Sequence variants of a minibinder against ferrous iron transport protein A

The starting design is a 71-residue minibinder, mostly helical with a short strand, for which the model finds no settled position on the target, ferrous iron transport protein A from Alteromonadaceae. All structures and effects on binding here are a structure prediction model's estimates, presumably reasonable but never measured.

Target sequence: MSLDEIATGQKAQILSLNGLPRTMRKKLMSLGILPNTTLTIVRRAPLGDPIQVSAPGINLALSNGQAKAIEVDSL

Starting design: GDVDVEDSENEVYVYTQAEIEEAWRLQAEVKALKRNSGKDKKARKKIRRIMRYLRRYNPPWYRVVKKRLAQ

Co-folded model of the target and the binder:
């Protein structure tokens, strides 16, 4: 399933970043966000996009399109 | 603008919790102001100020709000 399908407050484990553009995939990996990293969906912005996502030591804002490109397993 | 839409989609932004709270608040404010913007010149000016800030500091939010304002 994709990251955008995970409910607010739930955790997901990254299976693949291959759906992202190469430059963005490399950026996330340089931040420590890798396959097997656990993400938490913190909340959605008032207009429904972007999504606040948390990983150890960082907070990110991902667009719905970016979240759809991240393959995850729900936890 | 200074940044292409495609360049913004290739960027990821790392935020403090306080920065995210401000961005959420600003997006909520734009949503509320939009309801009055057709007849309220002050609301339109405030939306433009917020959009300038978002374009500079929060391109993902800027893209979403811009699309919603065009609707």
């Amino acid at each position: 399933m994709s990251l955008d399908e995970i409910a607010t407050g739930q955790k997901a484990q990254i299976l693949s970043l291959n759906g992202l553009p190469r430059t963005m995939r490399k950026k996330l990996m340089s931040l420590g966000i890798l396959p097997n990293t656990t993400l938490t969906i913190v909340r959605r912005a008032p207009l429904g996009d972007p999504i606040q996502v948390s990983a150890p030591g960082i907070n990110l804002a991902l667009s719905n399109g970016q979240a759809k490109a991240i393959e995850v397993d729900s936890l | 603008g200074d940044v292409d839409v495609e360049d913004s989609e290739n960027e990821v932004y790392v935020y403090t919790q306080a920065e995210i709270e401000e961005a959420w608040r600003l997006q909520a404010e734009v949503k509320a102001l939009k309801r009055n913007s057709g007849k309220d010149k002050k609301a339109r000016k405030k939306i433009r100020r917020i959009m300038r800030y978002l374009r500079r500091y929060n391109p993902p939010w800027y893209r979403v709000v811009k699309k919603r304002l065009a609707q």

Each variant is made from, and compared with, the parent sequence, meaning the best design so far. All mutations are in the binder, and target residues are identified as such.

1. The first variant has leucine in place of Tyr15, in the strand, and histidine in place of Trp24, in the second helix. Neither original residue has assignable contacts. Predicted binding is weaker, and the binder remains unplaced. Losing aromatic surface may be the cost.

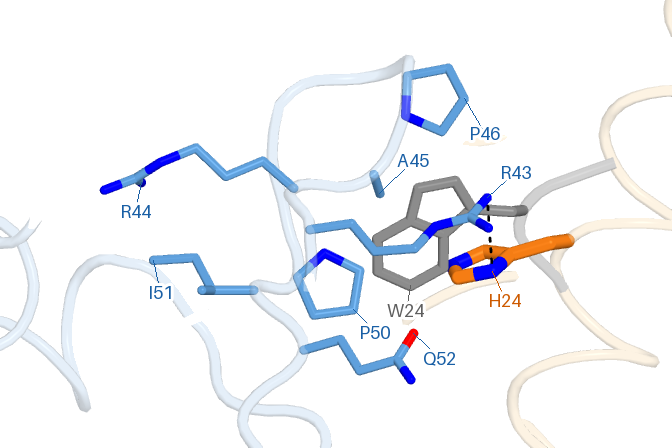
Histidine (orange) in place of Trp24 (gray), with target residues including Arg43, Arg44, Ala45 and Pro46 in blue. Only one of the repeated predictions is pictured each time, with dashes for its possible hydrogen bonds; the text follows the consensus of the predictions, so the two can differ.

2. Glutamate goes in place of Asn10, in the first helix, and phenylalanine in place of Tyr13, in the strand, both without known partners. Predicted binding is about the same, so the parent stays. The model does place this variant: the Glu10 backbone hydrogen-bonds to target Gln66, and Phe13 rests against target Ala61, bonding with it backbone to backbone.

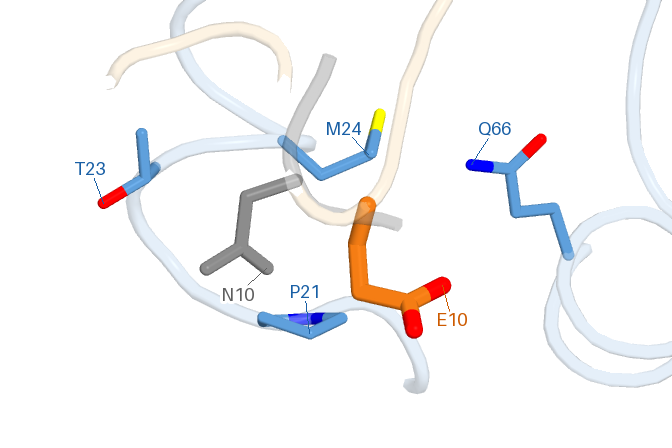
Glutamate in place of Asn10, with target Pro21, Thr23, Met24 and Gln66.

3. Isoleucine stands in place of Gln27, a second-helix residue with undefined contacts. By the model, this variant is less likely to bind. It has no reliable position from which to read a cause.

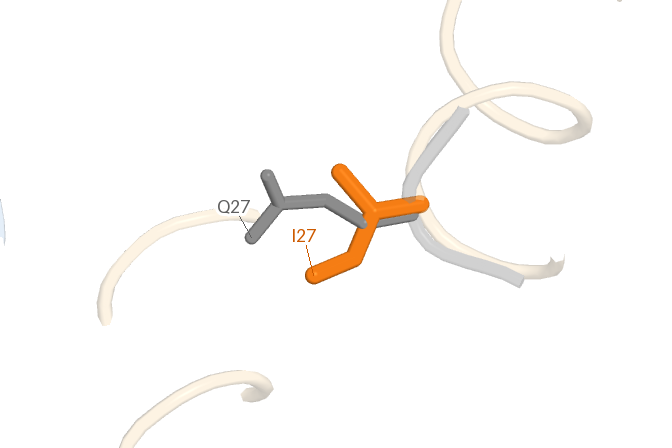
Isoleucine in place of Gln27, with the old binder laid onto the new pose and no target residue near enough to draw.

4. Valine in place of Gln27 comes with tyrosine in place of Trp61, in the fourth helix. Neither old residue has a defined partner. Predicted binding weakens. The complex is still uncertain, and the two effects cannot be separated.

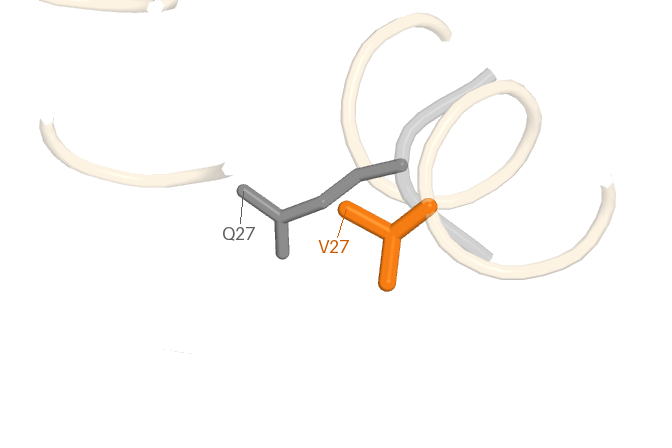
Valine in place of Gln27, with the old binder overlaid on the new pose and no target residue within drawing range.

5. This variant carries glycine in place of Glu11, in the loop before the strand, and glutamate in place of Ala28, in the second helix, again without contacts to go on. It is about as likely to bind, by the model. It too fails to settle on the target, and the parent is kept.

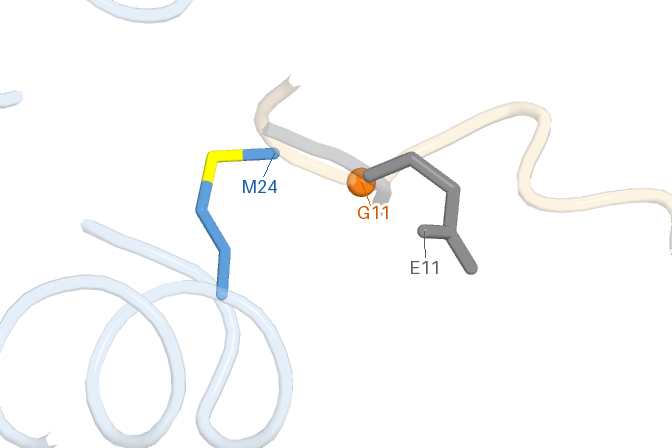
Glycine in place of Glu11, with target Met24.

6. Serine in place of Asn10 and threonine in place of Gln17, in the second helix, exchange amides of unknown role for shorter hydroxyl side chains. Predicted binding is weaker. With the binder still unplaced, no contact explains why.

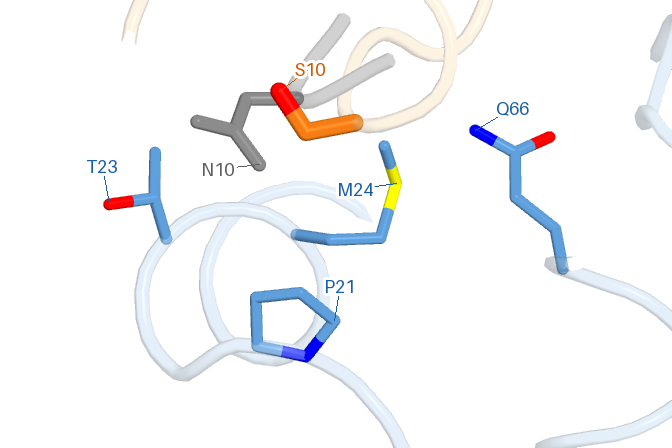
Serine in place of Asn10, with target Pro21, Thr23, Met24 and Gln66.

7. Isoleucine goes in place of Lys31, a second-helix residue with no assignable contacts. The model finds this variant more likely to bind, and it becomes the parent sequence. The binder now has a defined position, yet Ile31 makes no consistent contact that would explain the gain. Removing a positive charge may help the helix approach the target.

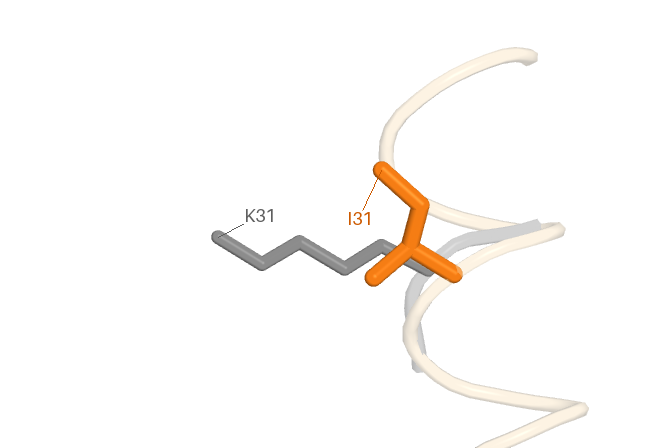
Isoleucine in place of Lys31, with the old binder laid onto the new pose and no target residue close enough to show.

8. Arginine in place of Glu9, in the first helix, accompanies leucine in place of Val64, in the fourth. Glu9 grazes target Pro21 and Met24, while Val64 lies against target loop residues Leu47 and Asp49. Predicted binding is much weaker, and the defined position is lost. Either the charge reversal or crowding of the loop by leucine could be responsible.

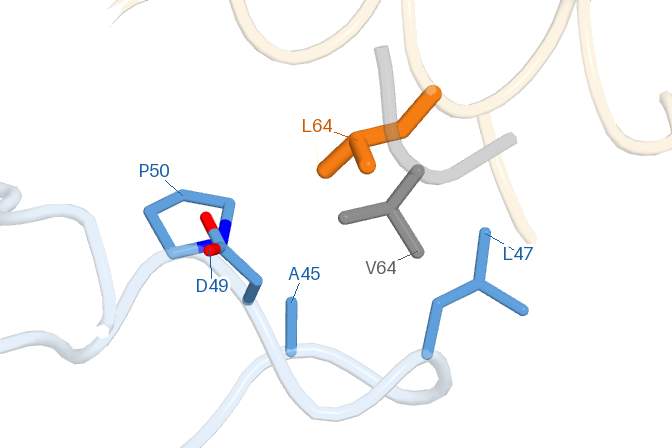
Leucine in place of Val64, with target Ala45, Leu47, Asp49 and Pro50.

9. Phenylalanine goes in place of Ile20, in the second helix, and tyrosine in place of Trp61. Ile20 touches target Gln52 and Asn59, and Trp61 touches target Pro50 and Ala61. Predicted binding is much stronger, and both mutations join the parent sequence. Phe20 keeps the old contacts and reaches target Leu60 and Ala61, while Tyr61 meets target Ala45 and Pro50. Trp24 trades packing against target Arg44 for a hydrogen bond to its backbone, and both Trp24 and Gln27 gain contact with target Pro46. The flat phenyl ring plausibly covers the target's strands better, though either mutation could drive the gain.

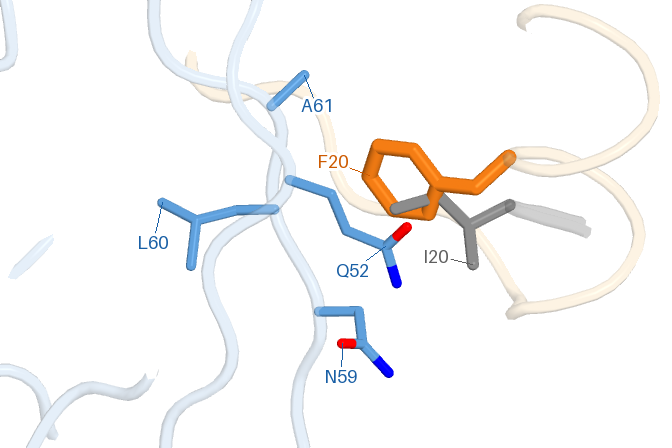
Phenylalanine in place of Ile20, with target Gln52, Asn59, Leu60 and Ala61.

10. Isoleucine appears in place of both Val12 and Phe20. From its loop, Val12 contacts Met24, Lys27 and Leu28 on a target helix, while Phe20 spans the target's strands. This variant is less likely to bind, by the model. Ile12 keeps the same partners, but Ile20 loses target Leu60 and Ala61. That lost coverage may outweigh new hydrogen bonds to target Ser63 and Gln66 and a salt bridge from Arg63 to target Asp49, although Ile12 may also carry a cost.

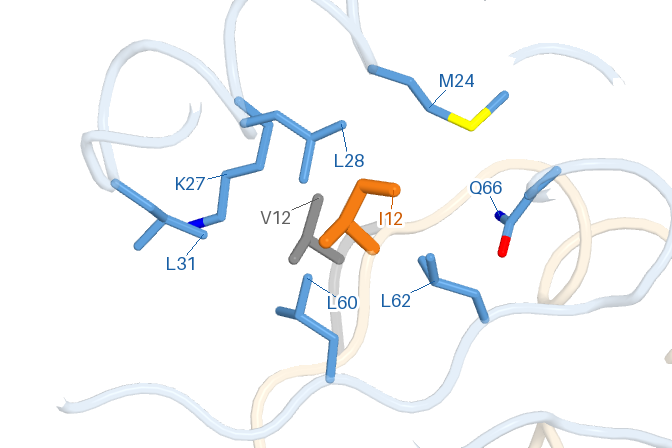
Isoleucine in place of Val12, with target residues including Met24, Lys27, Leu28 and Leu60.

11. Threonine in place of Phe20 is paired with aspartate in place of Trp24. Phe20 covers the target's strands, and Trp24 lies against target Arg43, Ala45 and Pro46 while bonding to the target's Arg44 backbone. Predicted binding is far weaker, with no dependable placement. Small polar side chains probably cannot replace the surface these rings bury, even with target arginines near the aspartate.

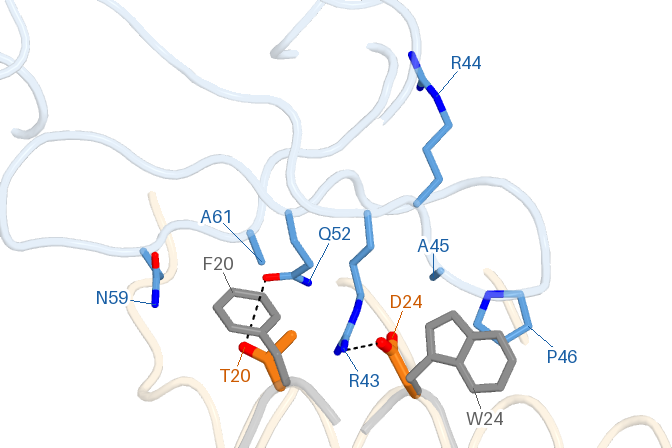
Aspartate in place of Trp24 and threonine in place of Phe20, with target residues including Arg43, Pro46, Gln52 and Asn59.

12. Tyrosine goes in place of Glu9, whose backbone now hydrogen-bonds to target Gln66, and alanine in place of Val65, which brushes target Leu47 from the fourth helix. Predicted binding is stronger, and both mutations are carried forward. Tyr9 keeps the bond and also leans against target Gln66, Ala65 remains a marginal contact, and Gln27 loses a hydrogen bond to the target's Asp49 backbone. The ring's added packing is a plausible reason, though it is not tested alone.

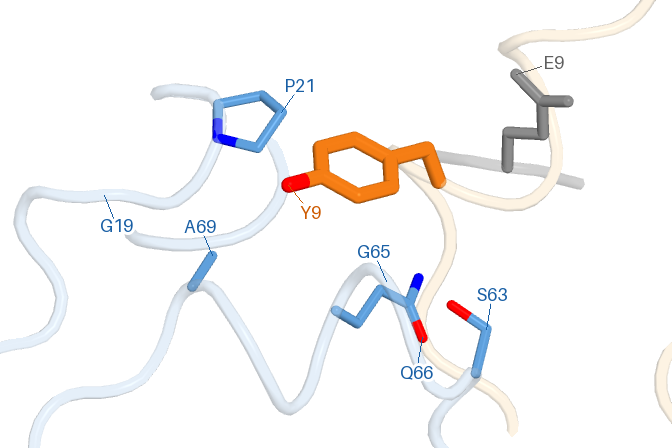
Tyrosine in place of Glu9, with target residues including Pro21, Ser63 and Gln66.

13. Alanine stands in place of Gln27, which lies along target Pro46 and Leu47 and hydrogen-bonds to the latter's backbone. By the model, the variant is far less likely to bind, and its position becomes uncertain. The glutamine amide probably anchors this target loop. Isoleucine and valine, tried here earlier, likewise cannot make a side-chain hydrogen bond.

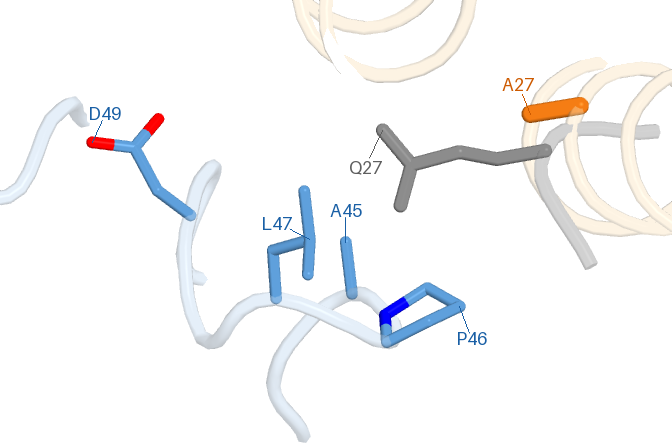
Alanine in place of Gln27, with target Ala45, Pro46, Leu47 and Asp49.

14. Lysine in place of Phe20 comes with aspartate in place of Ile31. Phe20 sits on the target's strands, and Ile31 by now rests against target Leu47. Predicted binding is much weaker, and the model cannot place the binder reliably. Both mutations put a charge where a nonpolar group was packed, and stripping water from those charges is likely costly.

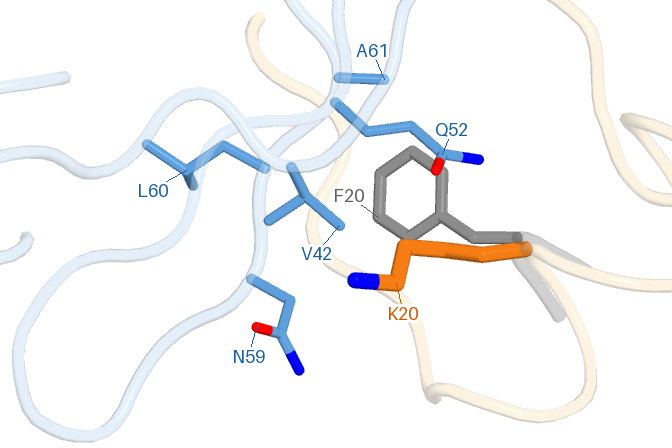
Lysine in place of Phe20, with target Val42, Gln52, Asn59, Leu60 and Ala61.

15. This variant has tryptophan in place of Val12 and histidine in place of Val14, in the strand. Val12 touches target Met24, Lys27, Leu28 and Leu60, and Val14 touches target Ile58. The model rates it much less likely to bind. Trp12 keeps the helix contacts but trades target Leu60 for Leu62 and Gln66, while His14 still meets target Ile58. These shifts alone hardly explain so large a drop. Excess bulk at position 12 or polarity at 14 may suit this hydrophobic surface poorly.

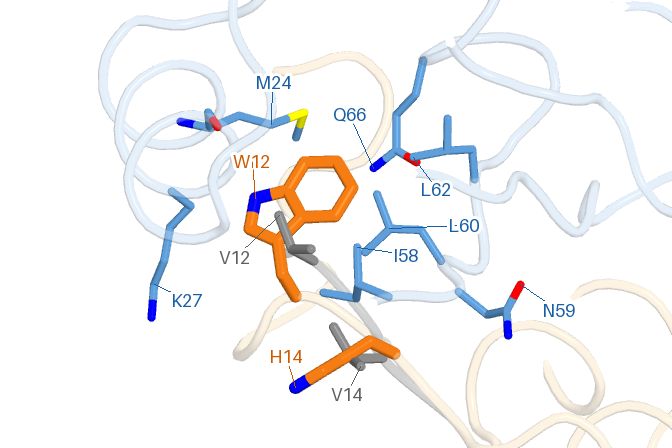
Tryptophan in place of Val12 and histidine in place of Val14, with target residues including Met24, Lys27, Ile58 and Leu60.

16. Valine goes in place of Phe20, over the target's strands, and tyrosine in place of Trp24, against the target's Arg43 to Pro46 stretch. Predicted binding is far weaker, and no clear placement survives. Valine may be too short to span the strands, and tyrosine may not reproduce the indole's breadth or hydrogen-bond geometry.

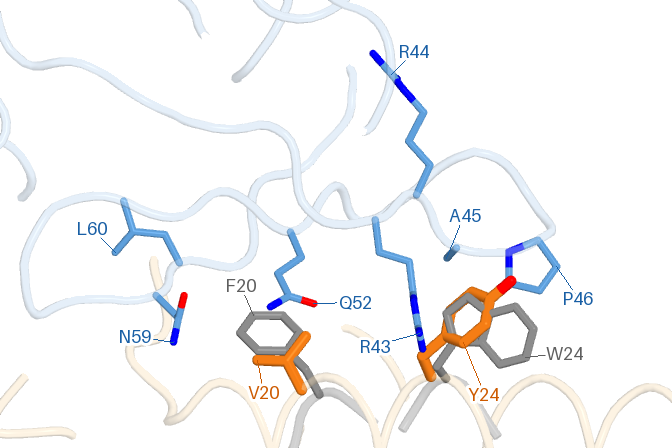
Tyrosine in place of Trp24 and valine in place of Phe20, with target residues including Arg43, Arg44, Pro46, Gln52 and Asn59.

The best design overall is variant 12, which differs from the start by Tyr9, Phe20, Ile31, Tyr61 and Ala65. Its predicted binding is much stronger than the starting design's, and its interface is modelled with confidence.

Final design: GDVDVEDSYNEVYVYTQAEFEEAWRLQAEVIALKRNSGKDKKARKKIRRIMRYLRRYNPPYYRVAKKRLAQ

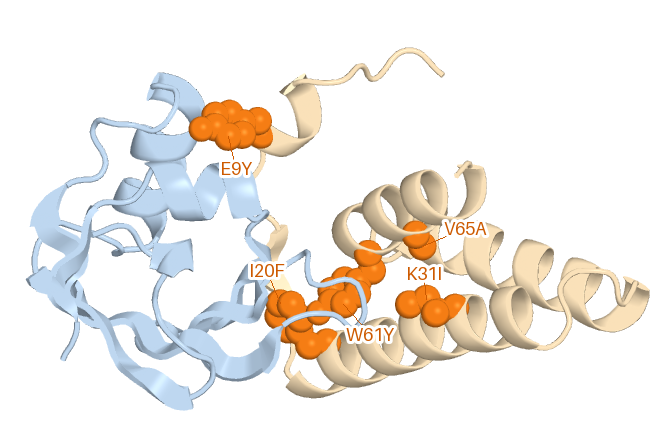
The whole final complex, with the target pale blue, the binder pale orange and the side chains that differ from the start as orange spheres.

The predictions favor a binder that pairs with the target's strand and covers the surface beside it. Binder Tyr13 and Tyr15 make backbone hydrogen bonds with target Ala61 and Asn59, respectively. Compact nonpolar valines at binder positions 12 and 14 meet the target's helix and Ile58. Phenylalanine at position 20 spans the target's strands, Gln17 hydrogen-bonds to target Gln52, and an aromatic ring at position 9 appears to suit target Gln66.

They also favor enclosing the target's Ala45 to Pro50 loop. Binder Trp24 and Gln27 combine packing with hydrogen bonds to the target backbone in and beside it. Ala28, Ile31, Pro60, Tyr61, Val64 and Arg68 of the binder surround the loop, and Arg63 pairs with target Asp49. Single mutations support glutamine at 27 and isoleucine over lysine at 31, while the other preferences rest on paired mutations or modelled contacts alone.

By the model, the changes to avoid are removing the amide at binder position 27 and, less certainly, shrinking the rings at 20 and 24, putting charge at 20, 24 or 31, or enlarging the valines at 12, 14 and 64.